# Side-chain changes in a minibinder for a SpoVT-AbrB domain

The target was an archaeal SpoVT-AbrB domain-containing protein.

Target sequence: MDIVTQVSDTTVIEGKSKLMNRPSRSKGKLYDKYFVYVPSEVARDSNFPFKSGDEVIVRIDPENKCLVIKKYTEEP

Starting binder: NDDDPGFFIEIEVDRETGEIRARILPASDAIDPDEFDAYVVLTRREENGEPVYVITPYPDGSNSSAAAQLQALLDAASQ

Predicted complex (target, then binder):
């Protein structure tokens, strides 16, 4: 298995990125906020599905202990 | 050239209910880059023919408070 397990015909699909956590309050409730930086080279990838201002669906995958971020597809 | 600063994925978690909302924001001055003191692995995968991005805690960043908070989030949601 000598092929990088990234998608074989595309661009940067795995990389180290940055995280910040900043709690906030709204209407008496505490919220945790996380900001994950997406470098421009990842964001410019033709396969990158997100654009500024997009809402996204986030799901926790407990088996892999990770967050899965996917584009929000609004059902008309 | 780094004229284009990229984006942030903003993830907001209600501590009481566990509800999670997220959106894509342009990188901006409102978010101080010095406050990014933890690392994650950002991996693109495919689910049902659609691209998804997976955010995994990065092992080398385990000393930061942000990494610890992310780990706590993942642990709490695993119940």

Every structure and binding effect described here was inferred by computation, and none was observed experimentally.

## A38R, V52A, L70F and S78D

In the starting binder, strand residue A38 and helix residue L70 both touched target L19. V52 lay against target V68 and K70, and S78 grazed target P62. This variant scored below the start, which remained the running best.

F70 reached target L67, but binder D37 lost its backbone hydrogen bond to target L19. Two larger side chains may have crowded that leucine.

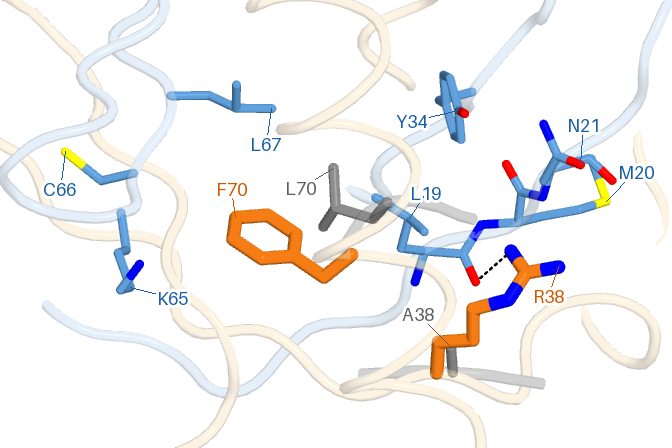
A38R and L70F near target L19 and L67, with old side chains gray, new ones orange and target residues blue. Here and below, any dashes link polar atoms that lie close in one sampled model; the text counts only contacts that most of the models share.

## N1E, F7S, V13Y and A66L

F7, on the first strand, rested against target A43, F48 and S52, while V13 paired with the backbone of target D32. Computed binding held about level, and the changes were set aside.

S7 lost the ring's packing but kept the backbone bond to target V38, and Y13 also stayed paired. Perhaps the backbone mattered most here.

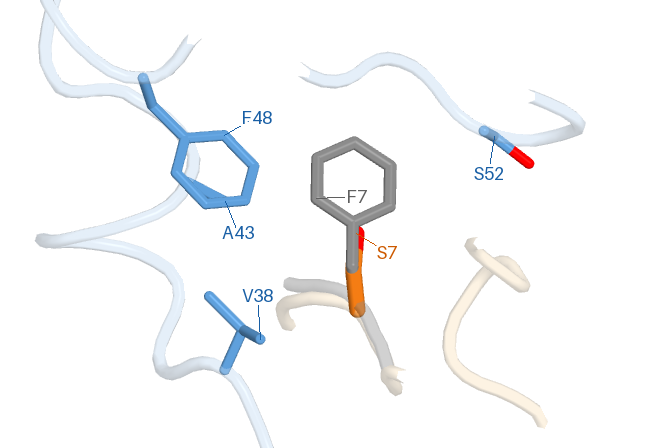
F7S beside target V38, A43, F48 and S52.

## P5K, A66I and S78D

Loop residue P5 had no lasting partner, and helical A66 touched target L19 and N21. The variant scored alongside the running best without replacing it.

K5 gained a backbone hydrogen bond to target Y37, while I66 kept only target L19, possibly an even trade.

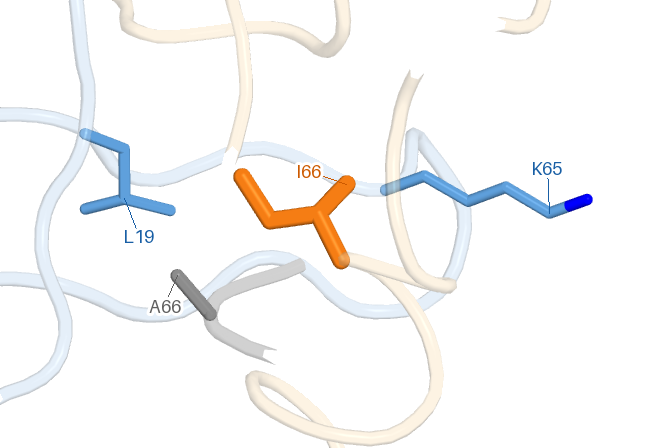
A66I near target L19 and K65, with the old binder overlaid on the new pose.

## F8Y, Y39V and V52P

Among these strand residues, F8 touched target Y37, Y39 met target K16 and K18, and V52 met target V68 and K70. Predicted affinity hardly moved, and nothing was kept.

Y8 retained its partner, whereas V39 let go of target K18 and P52 of target V68, suggesting those contacts were dispensable.

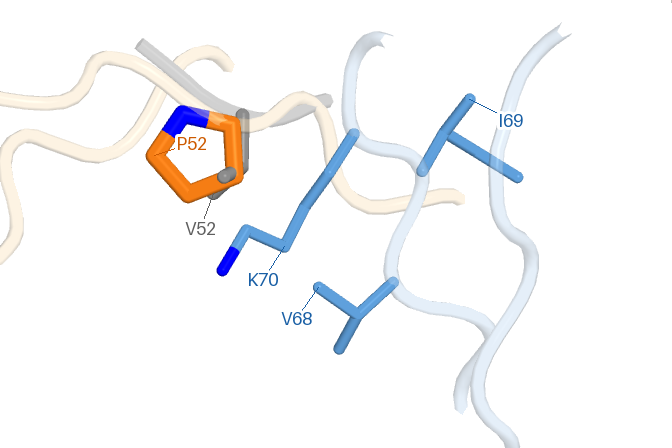
V52P beside target V68, I69 and K70.

## F8W, I11V, A38Y and L42A

These four strand residues leaned on target Y37, Y34, L19 and V38, respectively. Computed binding went down.

W8 made broader contact, but A42 kept only its backbone bond to target G15, probably leaving a hydrophobic gap. As with A38R, a bulky residue 38 coincided with binder D37 losing its bond to target L19.

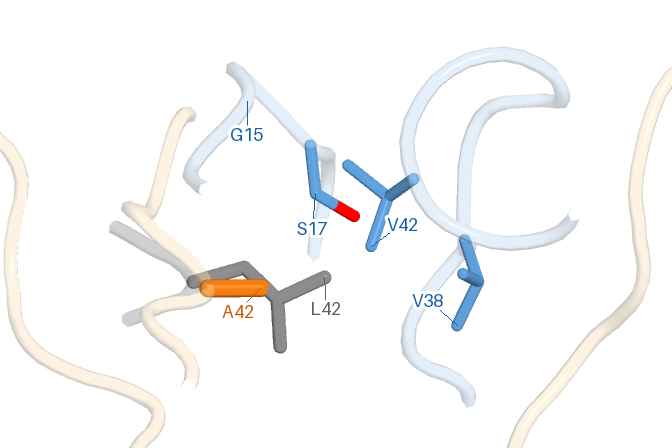
L42A near target G15, V38 and V42.

## I11F, E35Y and L70A

I11 sat against target Y34, loop residue E35 formed a salt bridge with target R22, and L70 covered target L19. Together, the changes were expected to reduce affinity.

F11 additionally reached target V36, V58, L67 and I69, but the salt bridge vanished and A70 had no steady contact. Either those losses outweighed the added packing, or perhaps the ring fitted poorly.

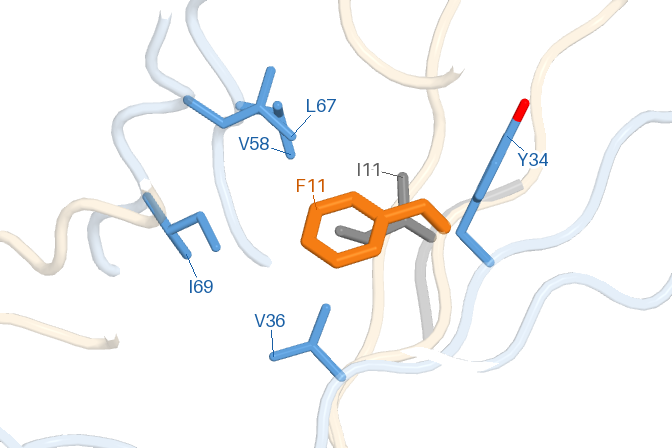
I11F among target Y34, V36, V58, L67 and I69.

## L42R, Q69R and A77I

L42 paired with target G15 and touched target V38. On the helix, Q69 met target Y34 and A77 met target I60. The variant scored below the running best.

R42 exchanged both contacts for a salt bridge with target E14, and R69 shifted to target L19. Like L42A, this suggested that position 42 needed hydrophobic bulk.

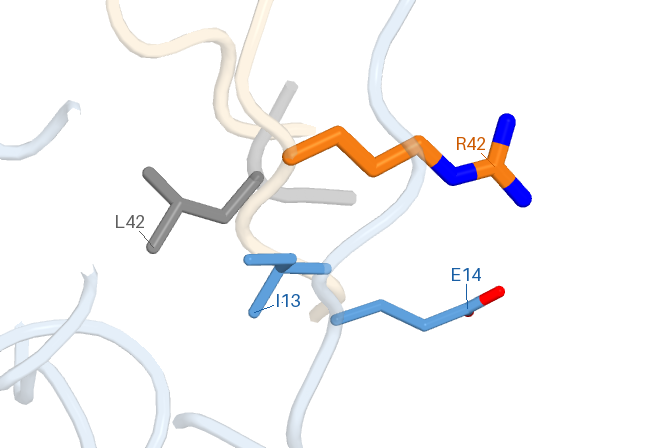
L42R near target I13 and E14, with the old binder overlaid on the new pose.

## F7L, A22S, Y39F and R45Y

F7 covered the patch around target F48, second-strand A22 touched target V58, and Y39 lay along target K16 and K18. Computed binding was essentially unchanged, so the start stayed.

L7 and F39 preserved their packing, as similarly hydrophobic replacements often do. S22 kept just its backbone bond to target V56.

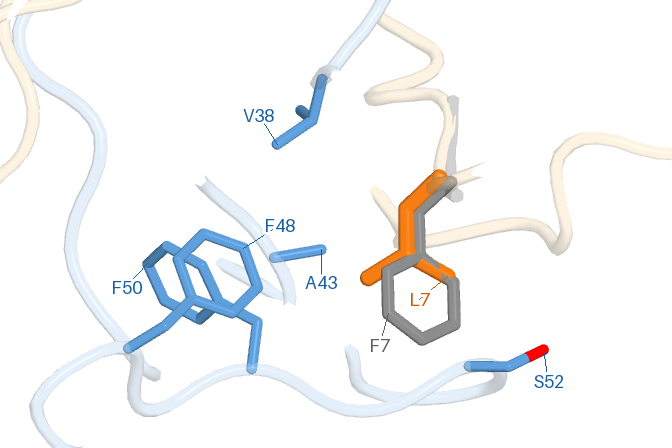
F7L beside target A43, F48 and S52.

## F36P, V54K and Q69V

Loop residue F36 spanned target K18, L19, M20 and F35. V54 touched target C66, and Q69 met target Y34. The variant roughly tied with the running best and was dropped.

P36 retained only target K18, but binder P33 and D37 gained hydrogen bonds to target K18 and N21, which may have compensated.

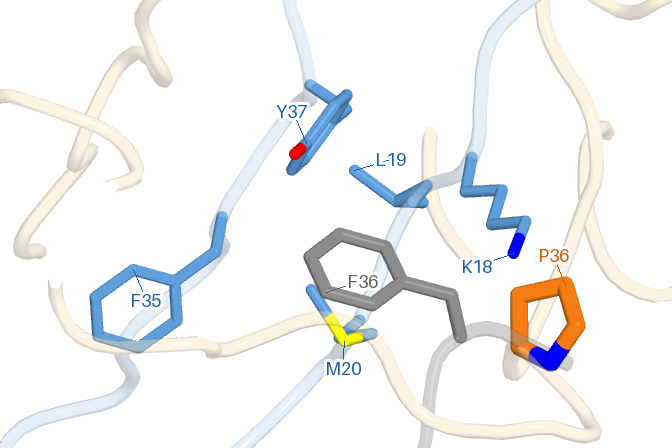
F36P near target K18, L19, M20 and F35.

## E10Q, A22F, L25F and L73P

E10 formed a salt bridge with target K33, A22 faced target V58, L25 brushed target F35, and L73 touched target I60. Computed binding went down sharply.

The binder could no longer be placed reliably, leaving no contacts to interpret. Proline might have broken the helix, or phenylalanine might have overfilled position 22.

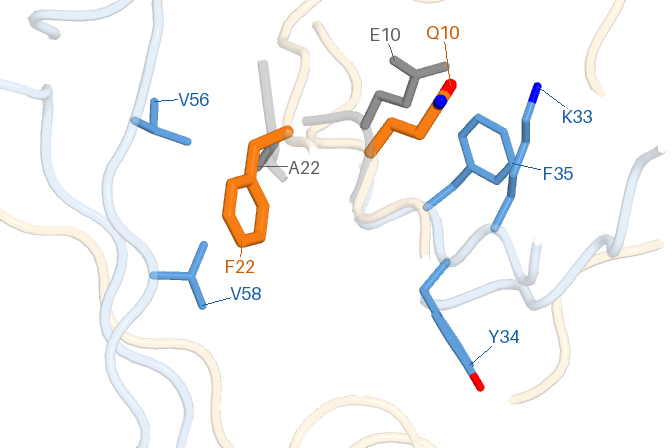
E10Q and A22F with target K33, F35, V56 and V58.

## E35D, F36Y and A77S

E35 engaged target M20 and R22, neighboring F36 spread over target K18 to M20 and F35, and A77 touched target I60. Little effect on affinity was expected, and the running best stood.

D35 preserved the salt bridge, while Y36 touched only target K18. Again, broad packing by this loop appeared optional.

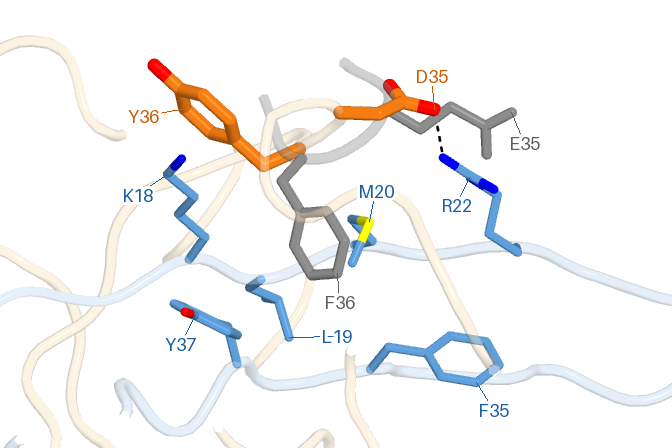
F36Y and E35D near target K18, M20 and R22.

## R23K, E47K, V54T and A66S

Strand residue E47 formed a salt bridge with target R59, V54 met target C66, and A66 touched target L19 and N21. This variant scored about level and was not adopted.

K47 lost the bridge, while S66 hydrogen-bonded to the backbone of target N21. The bridge was perhaps minor, or its loss was offset.

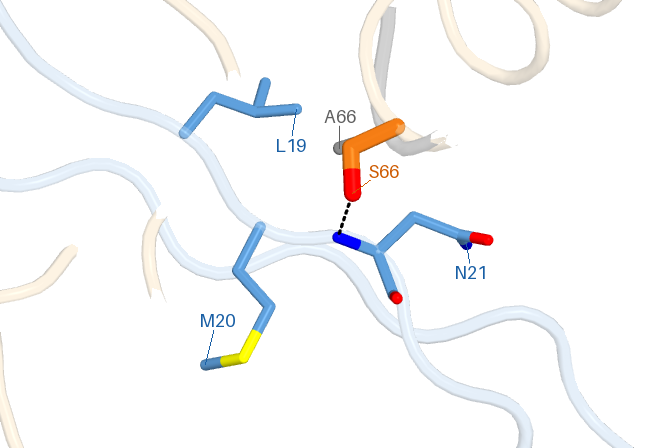
A66S beside target L19, M20 and N21.

## R15H, R44T and P57R

Loop residue R15 formed a salt bridge with target D32. Third-strand R44 paired with target I13 and touched target T10 and N47. Computed binding stayed much the same, leaving the start in place.

H15 hydrogen-bonded to target D32, and T44 kept its pairing while adding a hydrogen bond to target I13. Both plausibly substituted for the arginines' interactions.

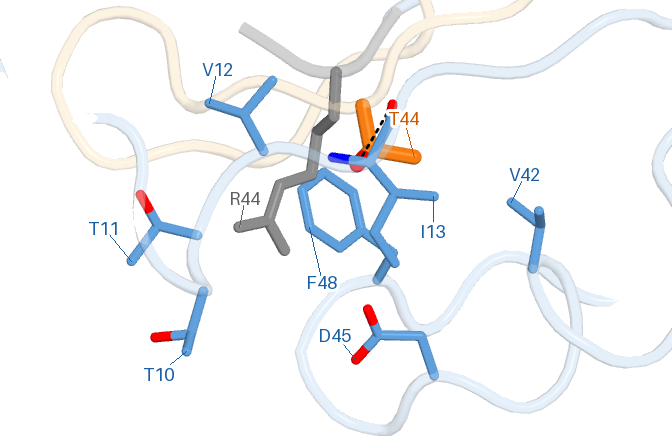
R44T near target T10, I13 and F48.

## P5D, F7R, I20P and Q69R

P5 lacked a steady contact, F7 covered target A43, F48 and S52, I20 touched target V58 and I60, and Q69 met target Y34. The variant scored above the start and became the running best, carrying all four changes forward.

R69 added a salt bridge to target D32 and a hydrogen bond to target N21. D5 reached target K51, R7 kept only its backbone pairing, and P20 held both partners. The new polar contacts may have helped, although Q69R had also appeared with L42R in a lower-scoring variant, where it made different contacts.

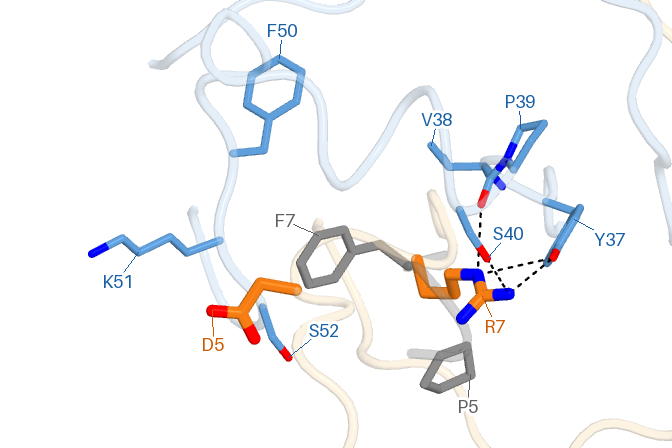
F7R and P5D near target V38, S40, K51 and S52.

## R44Y, R69L and S78E

In the new running best, R44 and R69 formed salt bridges with target D45 and D32, respectively, and S78 touched target P62. Replacing them was expected to reduce affinity.

Y44 kept only target N47, losing even its backbone pairing. L69 settled against target L19 and Y34, and E78 had no stable partner. Removing both bridges was a plausible cost.

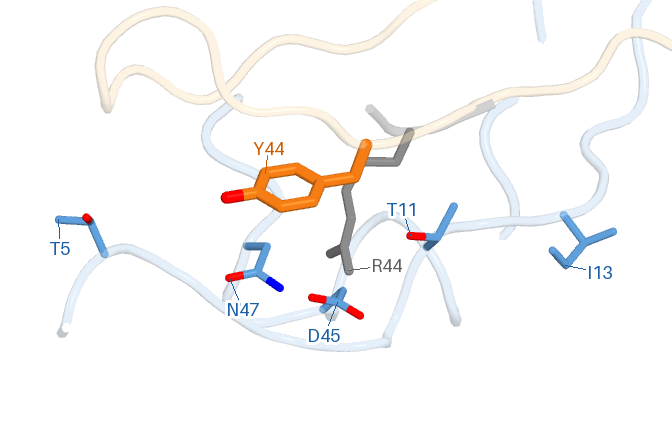
R44Y near target I13, D45 and N47.

## I9L, E10Q, R44K and E47F

First-strand I9 touched target V38. Salt bridges joined E10 to target K33, R44 to target D45, and E47 to target R59 and K70. Computed binding went down.

L9 moved to target I69, and all those bridges disappeared. Despite its charge, K44 kept only the backbone pairing. Accumulated electrostatic losses may have been responsible.

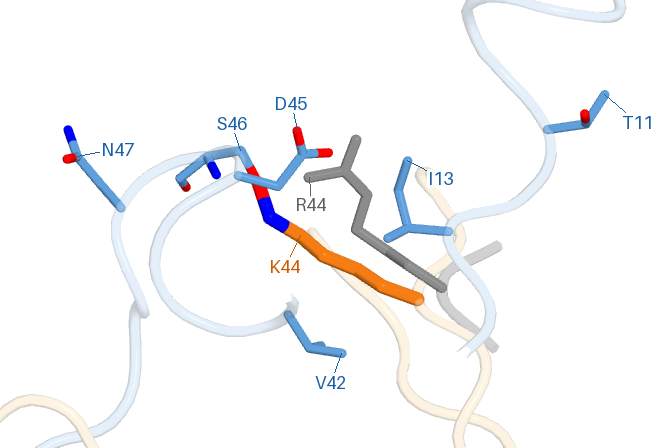
R44K near target I13, D45 and N47.

## F8I, V13K, V40Y and Y58E

V13 and V40 paired with the backbones of target D32 and S17, and V40 also touched target L19. F8 met target Y37, and loop residue Y58 met target K16. This combination scored below the running best.

Both pairings were lost, and E58 made no lasting contact. Since V13Y had been tolerated earlier, size alone seemed an unlikely problem at position 13, but tyrosine may have been too large at 40.

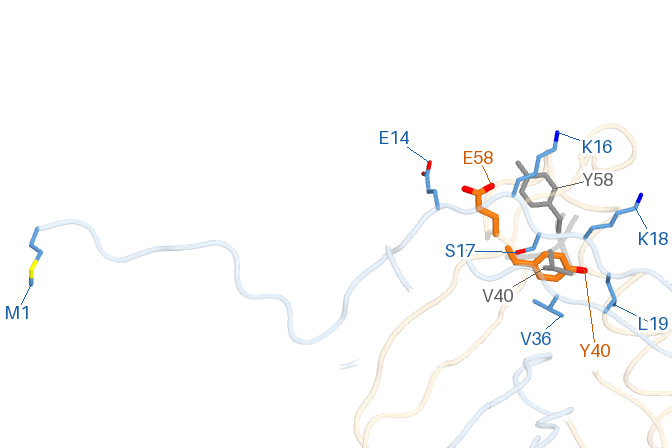
V40Y and Y58E near target K16, S17 and L19.

## G6V, G18L and P33I

G6, just before the first strand, only skimmed target V38, F48, K51 and S52. Strand residue G18 and loop residue P33 had no steady partners. Computed binding went up, and this variant became the running best.

V6 nestled against target V38, F48 and K51, I33 met target Y37, and L18 grazed target I60. Added hydrophobic contact probably helped, though no change was tested alone.

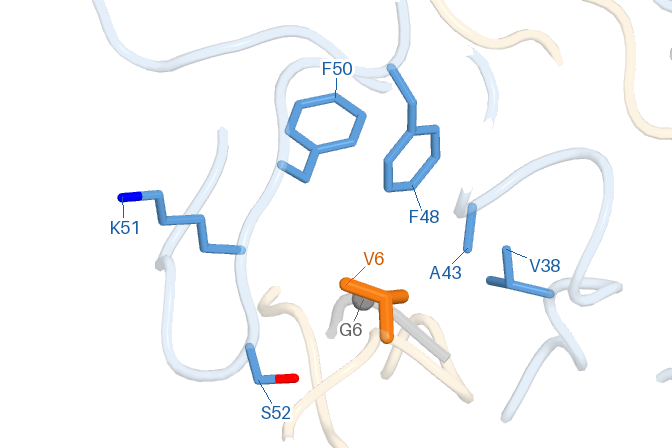
G6V beside target V38, F48 and K51.

## The design with P5D, G6V, F7R, G18L, I20P, P33I and Q69R

The best design overall was: NDDDDVRFIEIEVDRETLEPRARILPASDAIDIDEFDAYVVLTRREENGEPVYVITPYPDGSNSSAAARLQALLDAASQ

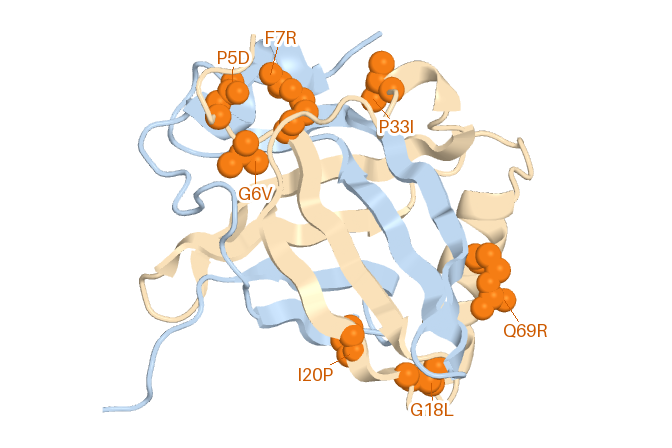
The final complex, with the target pale blue, the binder pale orange and side chains differing from the start as orange spheres.

The predictions favored a binder that paired its strands with the target's, through binder positions 7 to 13, 22 to 24, 37 to 44, 53 and 55. Hydrophobic side chains accompanied that pairing, including I9, I11, I24, V40, L42, Y53 and I55, with a small A38 and helical L70 against target L19. Nonpolar residues at binder positions 6 and 33 appeared to extend the packing.

Complementary charges also featured in the favored design: arginines at binder positions 44 and 69 facing target D45 and D32, and glutamate at 10 facing target K33. Binder positions 7, 36, 39, 54 and 66 tolerated variety.

Because changes came in groups, the warnings remained inferences. The predictions argued against bulk at binder positions 38 and 40, a tiny or charged residue at 42, resizing 11 or 70, removing several salt bridges together, and combining a large residue at 22 with proline in the helix.